# A nanobody against an ankyrin repeat protein

The target was an ankyrin repeat domain-containing protein from Enterobacteriaceae, possibly a single domain of it: MDLVMSLLQKGLLEKALDLAISESFFNATSPDGIKNALKAGYDINAVHNNGDNALFSCRTLEAMDCLLSYGINIHHINGHGRNALFHQKKPEILKKLIELGLDTSHTDTNGYTCIFEHYRNAEGLTELINAGCDINHIDKKGRNILFLPLSPEVLSVAIDAGCNVNQIDHSGKGFIDNVYDYELHDIILSHIDRFDRRTLHVDFCNLDSAFFLYYLTEHGFKIELNKGYFTI

The starting nanobody, numbered sequentially rather than by an antibody scheme, was: EVQLVESGGGLVQTGGSLRLSCTASGSIVDLSDMGWYRQVPGTQYELVAGIDPFGDATYEDSVKGRFTISRDNAKNTLYLQMNSLKPEDTGMYYCAGKDALTSEWSWGQGTQVTVSS

Predicted complex (target, then binder):
Amino acid sequence: MDLVMSLLQKGLLEKALDLAISESFFNATSPDGIKNALKAGYDINAVHNNGDNALFSCRTLEAMDCLLSYGINIHHINGHGRNALFHQKKPEILKKLIELGLDTSHTDTNGYTCIFEHYRNAEGLTELINAGCDINHIDKKGRNILFLPLSPEVLSVAIDAGCNVNQIDHSGKGFIDNVYDYELHDIILSHIDRFDRRTLHVDFCNLDSAFFLYYLTEHGFKIELNKGYFTI
Amino acid sequence: EVQLVESGGGLVQTGGSLRLSCTASGSIVDLSDMGWYRQVPGTQYELVAGIDPFGDATYEDSVKGRFTISRDNAKNTLYLQMNSLKPEDTGMYYCAGKDALTSEWSWGQGTQVTVSS
Repeated sequence: MDLVMSLLQKGLLEKALDLAISESFFNATSPDGIKNALKAGYDINAVHNNGDNALFSCRTLEAMDCLLSYGINIHHINGHGRNALFHQKKPEILKKLIELGLDTSHTDTNGYTCIFEHYRNAEGLTELINAGCDINHIDKKGRNILFLPLSPEVLSVAIDAGCNVNQIDHSGKGFIDNVYDYELHDIILSHIDRFDRRTLHVDFCNLDSAFFLYYLTEHGFKIELNKGYFTI
Repeated sequence: EVQLVESGGGLVQTGGSLRLSCTASGSIVDLSDMGWYRQVPGTQYELVAGIDPFGDATYEDSVKGRFTISRDNAKNTLYLQMNSLKPEDTGMYYCAGKDALTSEWSWGQGTQVTVSS
């Protein structure tokens, strides 16, 4: 009984240690976590989750430099067809990856480029734009980044970078057809002269979107609700 | 910190319907991919339905045509409409969402669905 309990406790402790080593390797903040994992037998190119190596998820430049010094594959492609630019969010890490020569035009299995992962990350998106990423890249359904639920800061960055505010997806909708965030409404209205006048195809209307849609009708847009016309 | 709270589970007869809801709350709520997972007793977790930031849905084959996932970004709420329920749909249903800023996943505590024959 005592031996069986000792083996079970040892098995639980070994599991906990392996989880801690995995966390310290893939989400490394310092060289120590990386070095400890290598001593425990990790391959520098070990993968987790959907085929990500540690370059995808390391948290600091210091950790990234350590991974590089051990020869991590910088051009690794995960199970979704993505390189590390899709997953890294910090502008200083993105800048370093770009300097290392990662392909900023690489598309994943859905036809997205890395900019599509930064729709809430204005600083990261700015770094990618400065590196020559195409702000007007269109996915397989005809959508640019504006069709994502943007932060206000990202919307401003994208407009200033020349993103096509008049992009129409394969269903005939533009990004303003279904925008419900009032902070985005204000930004859209401040740039209203850039928008082509057309009929919007709106799925539903709440109080905030009613004010936005009404104001658009004052500027020559027409509104078509999913179950009928709605014009103020 | 994002917190996910499921509701709408319960006991229902075969052929019945339930609608699960999952509300996200916290100081800053910004979820990209969201989904419903279930654990059938004695089995691993399985993805039931997922929805991406564009609103495009994916479904496990066994629920396709019977279940509909949707999200209301204004309310930070994820829904799962479950129609034509079968006893094999019995299990604990979990809401999960990926933080758009950190890429980390948050999980709810689960809501029980029990389908009687």

All structures and binding changes described here are a computational model's predictions, not experimental observations.

## The loops around the target's Y119

The first variant made the edit S32→M in the binder's CDR1, where serine only grazed the target's Y119. The predicted effect on binding was unfavorable. The model could not place the variant reliably, perhaps because a long methionine did not fit where serine had. The starting sequence remained the working design.

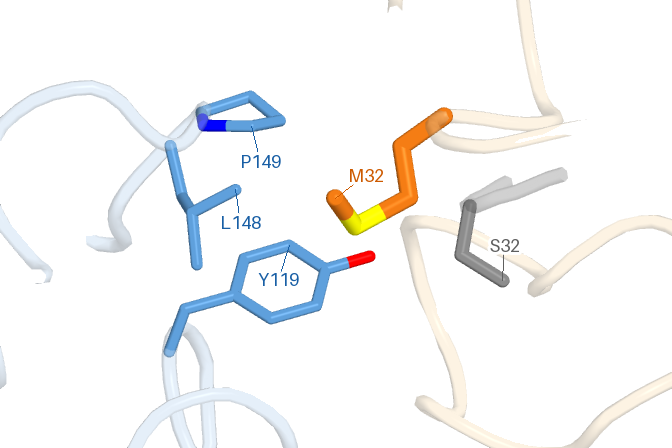
S32→M near the target's Y119, L148 and P149, with the old side chain in gray, the new one in orange and target residues in blue. Dashes in these pictures mark polar contacts in a single prediction; a bond that most other predictions lack is treated as absent in the text.

The next variant was P53→V/F54→Y/A100→I/S103→Y. In CDR2, P53 had rested against the target's Y119 and P149, and F54 against its Y112, F116, R143, F147 and L148. In CDR3, A100 had touched the target's R120 and hydrogen-bonded through its backbone to K89, which the binder's S103 just brushed. According to the model, the combination likely diminished binding. No dependable arrangement emerged, and no single edit could be blamed.

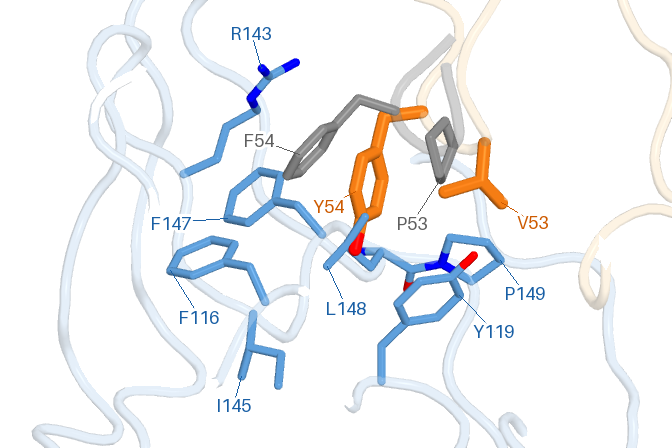
F54→Y and P53→V, laid onto the earlier design's pose, near the target's F116, Y119, F147 and P149.

P53→T then changed only the proline lying against the target's Y119 and P149. When it was modeled, the complex was greatly destabilized, and the binder's position was uncertain. Proline restricts the backbone and offers a nonpolar ring. Threonine and the earlier valine both give up that restraint, so CDR2 may have needed proline to hold its shape.

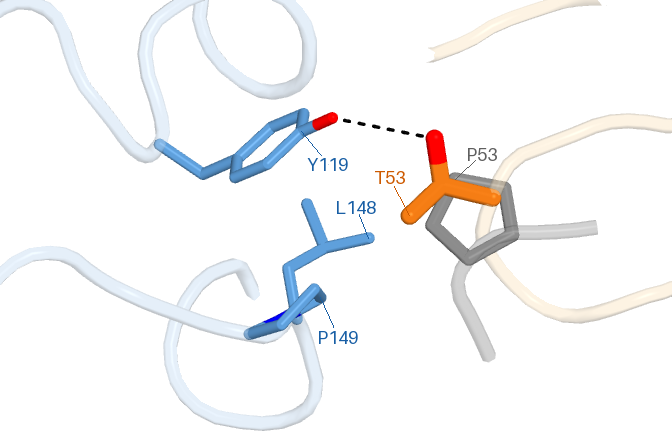
P53→T beside the target's Y119, L148 and P149.

## CDR2 and the surface from H80 to L148

D33→T/F54→L paired a CDR1 aspartate that had no persistent target contact with the phenylalanine in the target's largely hydrophobic patch around F147. Predicted binding improved, and this became the working design.

The binder shifted on the target. T33 touched the target's H80 and hydrogen-bonded to R82, while L54 kept contact with R143, F147 and L148. The binder's S32 gained a hydrogen bond to the target's E117, and framework residues Y37 and Y45 reached the target's N50 and N49, respectively. The smaller leucine may have let the binder settle differently, or threonine may have drawn it over; the pair could not be separated.

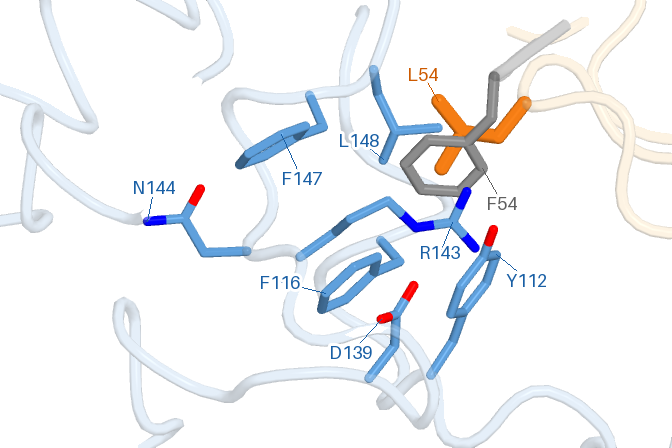
F54→L among the target's Y112, F116, R143, F147 and L148.

D52→Y replaced a CDR2 aspartate that had touched and hydrogen-bonded to the target's Y112. Its predicted effect on binding was strongly favorable, and it was carried forward. The binder's Y52 lay against the target's H80, R82, N110 and Y112 and hydrogen-bonded to H80. Nearby, the binder's L54 gained a backbone hydrogen bond to the target's R143. Tyrosine probably suited this site because its ring could cover flat, polar side chains that aspartate was too short to span, while still offering a hydroxyl.

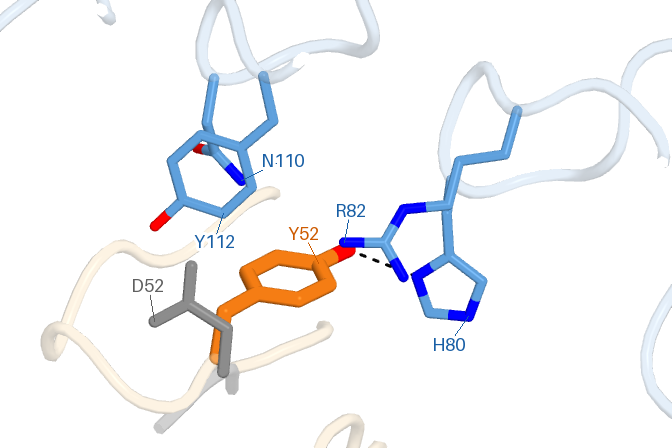
D52→Y with the target's H80, R82, N110 and Y112.

## From the target's H87 across to R143

In A57→T/K98→Y, the CDR2 alanine had only skimmed the target's N110. The CDR3 lysine had touched the target's H87 and formed a salt bridge with E117, but sat near the like-charged K89. From what the model said, the pair likely had little effect on binding, and it was not kept.

T57 remained peripheral. Y98 touched the target's H87 and E117 and hydrogen-bonded to the backbone of H87. Removing the positive charge plausibly relieved a repulsion at the price of the salt bridge. Elsewhere, the binder's W105 and W107 gained contacts while its A100 and S103 lost hydrogen bonds.

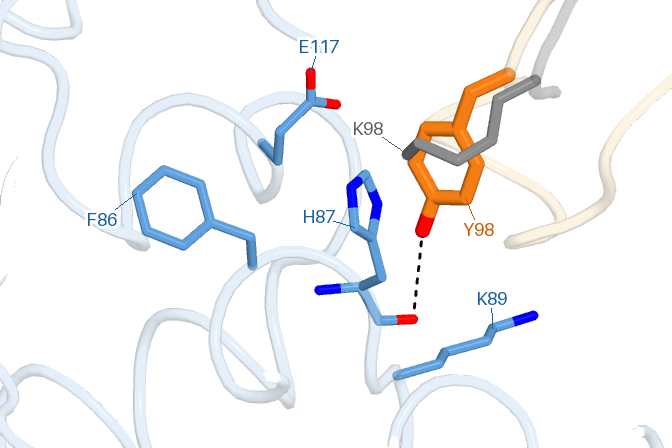
K98→Y near the target's F86, H87, K89 and E117.

S32→Q/L54→I altered the serine that now bonded to the target's E117 and touched Y119, along with the leucine nestled against the target's Y112, R143, F147 and L148. In the model, the complex was severely destabilized, with no trustworthy placement. Glutamine, like methionine before it, may have been too long for position 32. Isoleucine branches nearer the backbone than leucine and may also have fitted poorly.

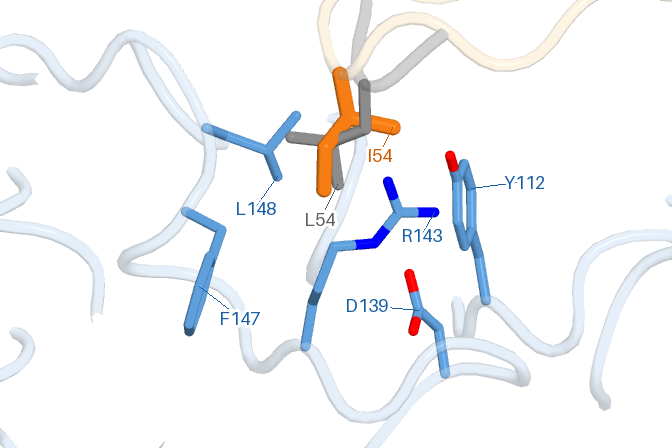
L54→I beside the target's Y112, R143, F147 and L148.

Y52→F/A57→V removed the hydroxyl from the tyrosine bonded to the target's H80 and enlarged the alanine at the edge of the target's N110. Predicted binding worsened sharply. F52 kept the ring's contacts but not the hydrogen bond, and V57 made no lasting contact. The binder's T33 also lost its bond to the target's R82, and its Y37 and L47 lost their hold on H80. The hydroxyl may have organized this whole polar cluster, although valine could have contributed to the loss.

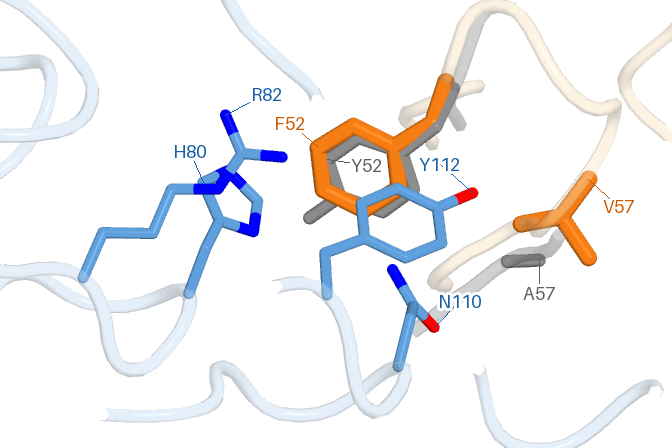
Y52→F and A57→V near the target's H80, R82, N110 and Y112.

## CDR3 and CDR1 along the polar face

K98→Y/E104→D again replaced the lysine paired with the target's E117, and shortened the CDR3 glutamate paired with the target's R59. The predicted effect on binding was essentially nil, so the working design stood. D104 preserved the salt bridge, suggesting that either acid could serve. Y98 again touched the target's H87 and bonded to its backbone, apparently an even exchange for the lysine's interactions.

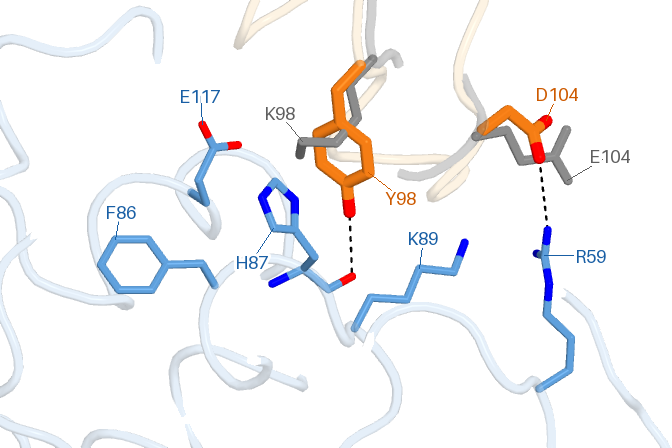
K98→Y and E104→D with the target's R59, H87, K89 and E117.

Next came V29→D/A57→T/K98→Y/W105→L. V29 in CDR1 had no regular target contact, A57 grazed the target's N110, K98 lay by the target's H87, K89 and E117, and W105 in CDR3 leaned on the target's N50. The model indicated that the set likely enhanced binding, and all its edits entered the working design.

D29 made a backbone hydrogen bond to the target's R120, and T57 stayed marginal. L105 touched the target's H48 and N50, while Y98 now hydrogen-bonded to the target's N50 and D52 and still touched H87. The binder's D30 lost its salt bridge to the target's R120. Since A57→T/K98→Y had been neutral, the gain probably involved D29 or L105. One possibility is that removing the bulky tryptophan let Y98 reach new partners.

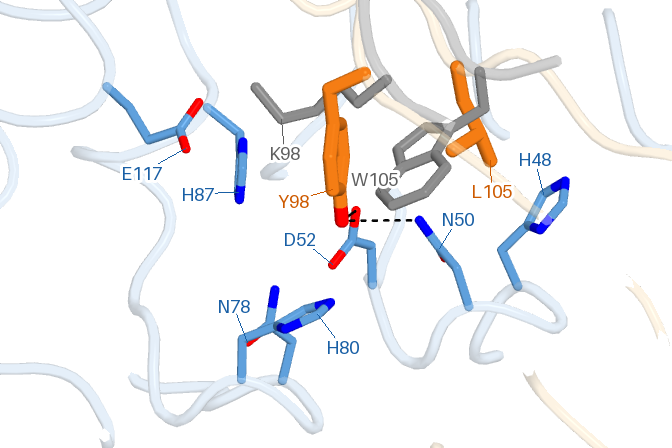
K98→Y and W105→L near the target's H48, N50, D52 and H87.

## The target's H80 and its neighbors

T33→I replaced a threonine that touched the target's H80 and by now hydrogen-bonded to both R82 and E117. When it was modeled, the complex was destabilized, and the edit was dropped. I33 lay against the target's H80 and R82 but had no hydroxyl to bond with, and the binder's Y52 lost its contacts with those same residues. Position 33 seemed to need a small, neutral hydrogen-bonding side chain that left room for the tyrosine.

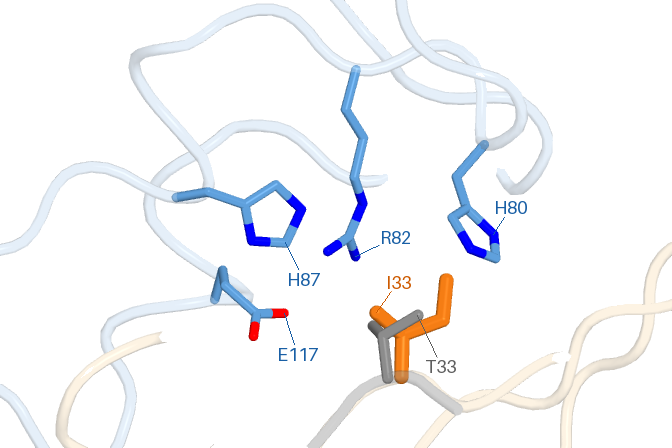
T33→I among the target's H80, R82, H87 and E117.

D56→G removed a CDR2 side chain that formed salt bridges with the target's K141 and R143, hydrogen-bonded to Y112 and touched N110, though it also sat near the like-charged D139. Predicted binding worsened greatly, and the model found no convincing way to dock the variant. The aspartate's attractions probably far outweighed that repulsion, though glycine could also have loosened the loop.

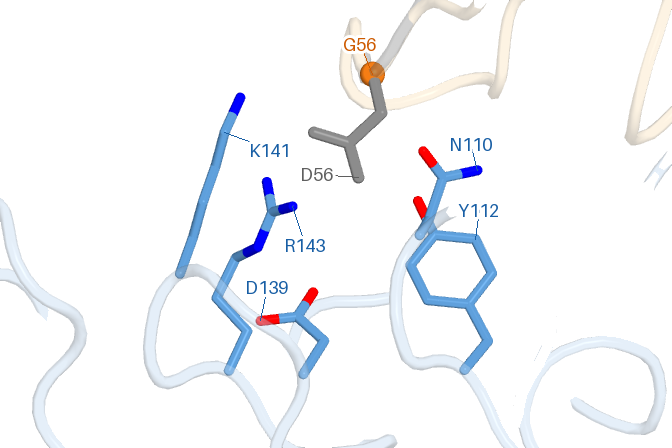
D56→G, laid onto the earlier design's pose, near the target's Y112, D139, K141 and R143.

S103→Y enlarged a CDR3 serine that touched the target's H87 and K89, hydrogen-bonding to the backbone of the former and to the latter. Its predicted effect on binding was negligible, and serine stayed. Y103 spread across the target's H87, Q88, K89, H118 and N121 and bonded to H118 and the backbone of E117. The serine's bonds were lost, as was the bond from the binder's D29 to the target's R120. A broader footprint apparently just replaced what had been there.

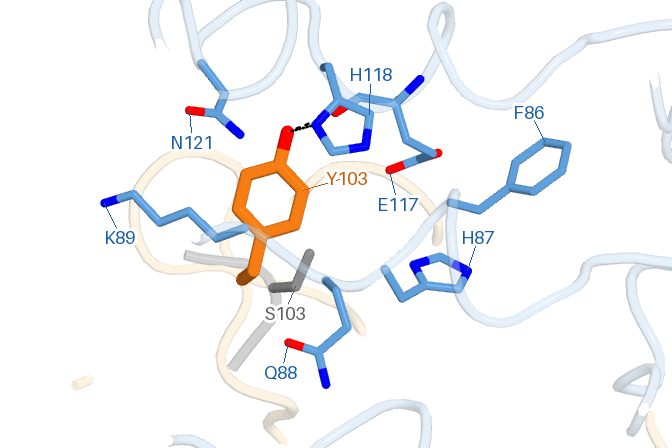
S103→Y with the target's H87, Q88, K89, E117, H118 and N121.

T33→Y/Y52→D/T57→A/Y98→R changed the binder's T33 and Y52, both at the target's H80 and R82, its T57 at the fringe of N110, and its Y98, bonded to the target's N50 and D52. By the model's account, this likely diminished binding severely.

Y33 bonded to the target's H80 but not to R82 or E117. The binder's D52 kept only a hydrogen bond to the target's Y112, A57 had no stable contact, and R98 formed a salt bridge with the target's D52. Undoing the earlier D52→Y gain was a likely contributor, though this variant did not isolate it.

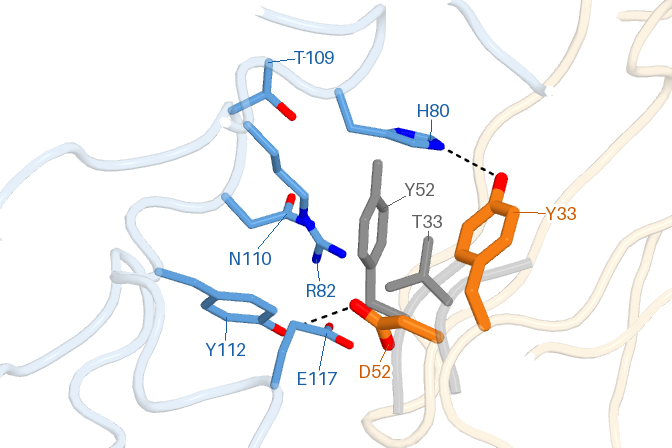
Y52→D and T33→Y near the target's H80, R82, Y112 and E117.

## The target's K141 and R143

D56→A put a methyl group in place of the aspartate that paired with the target's K141 and R143 and bonded to Y112. The modeled complex was strongly destabilized, and the binder could not be positioned with confidence. Alanine is less flexible than glycine, so the similar result pointed to the missing carboxylate more than to a loosened loop.

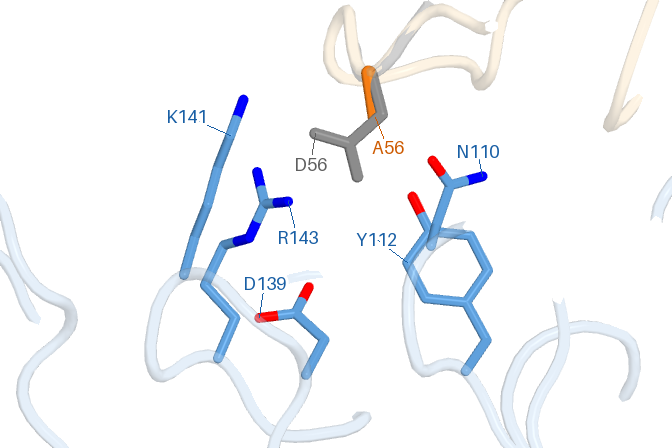
D56→A, laid onto the earlier design's pose, near the target's Y112, K141 and R143.

D56→L swapped that same salt-bridging aspartate for a nonpolar side chain of similar shape. Predicted binding again worsened greatly, with no reliable docking. Filling the space was evidently not enough; the target's K141 and R143 appeared to need a charged partner.

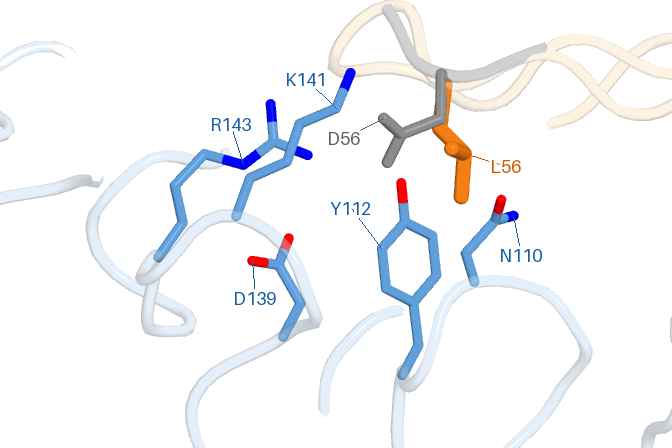
D56→L, laid onto the earlier design's pose, near the target's N110, Y112, K141 and R143.

## The interface as a whole

The best design carried V29→D/D33→T/D52→Y/F54→L/A57→T/K98→Y/W105→L. It had a confidently modeled interface and was predicted to bind far better than the start.

Its sequence was: EVQLVESGGGLVQTGGSLRLSCTASGSIDDLSTMGWYRQVPGTQYELVAGIYPLGDTTYEDSVKGRFTISRDNAKNTLYLQMNSLKPEDTGMYYCAGYDALTSELSWGQGTQVTVSS

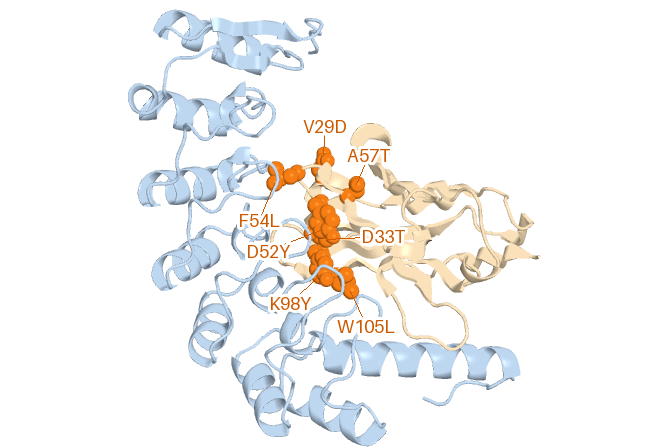
The whole final complex, with the target in pale blue, the binder in pale orange and side chains that differ from the start as orange spheres.

The predictions favor a binder anchored by CDR2: tyrosine at 52 against the target's H80, R82, N110 and Y112, proline at 53 against Y119 and P149, leucine at 54 in the patch around F147 and L148, and aspartate at 56 facing K141 and R143. In CDR1 they favor small hydroxyl-bearing residues, with serine at 32 bonding to the target's E117 and threonine at 33 to R82 and E117.

CDR3 appears more tolerant. Serine or tyrosine served at 103, and either acid at 104 paired with the target's R59. D29, T57, Y98 and L105 were favored only as a group. The predictions argue against lengthening residue 32, putting a bulky or nonpolar residue at 33, giving up the tyrosine at 52 or the proline at 53, and above all removing the negative charge at 56.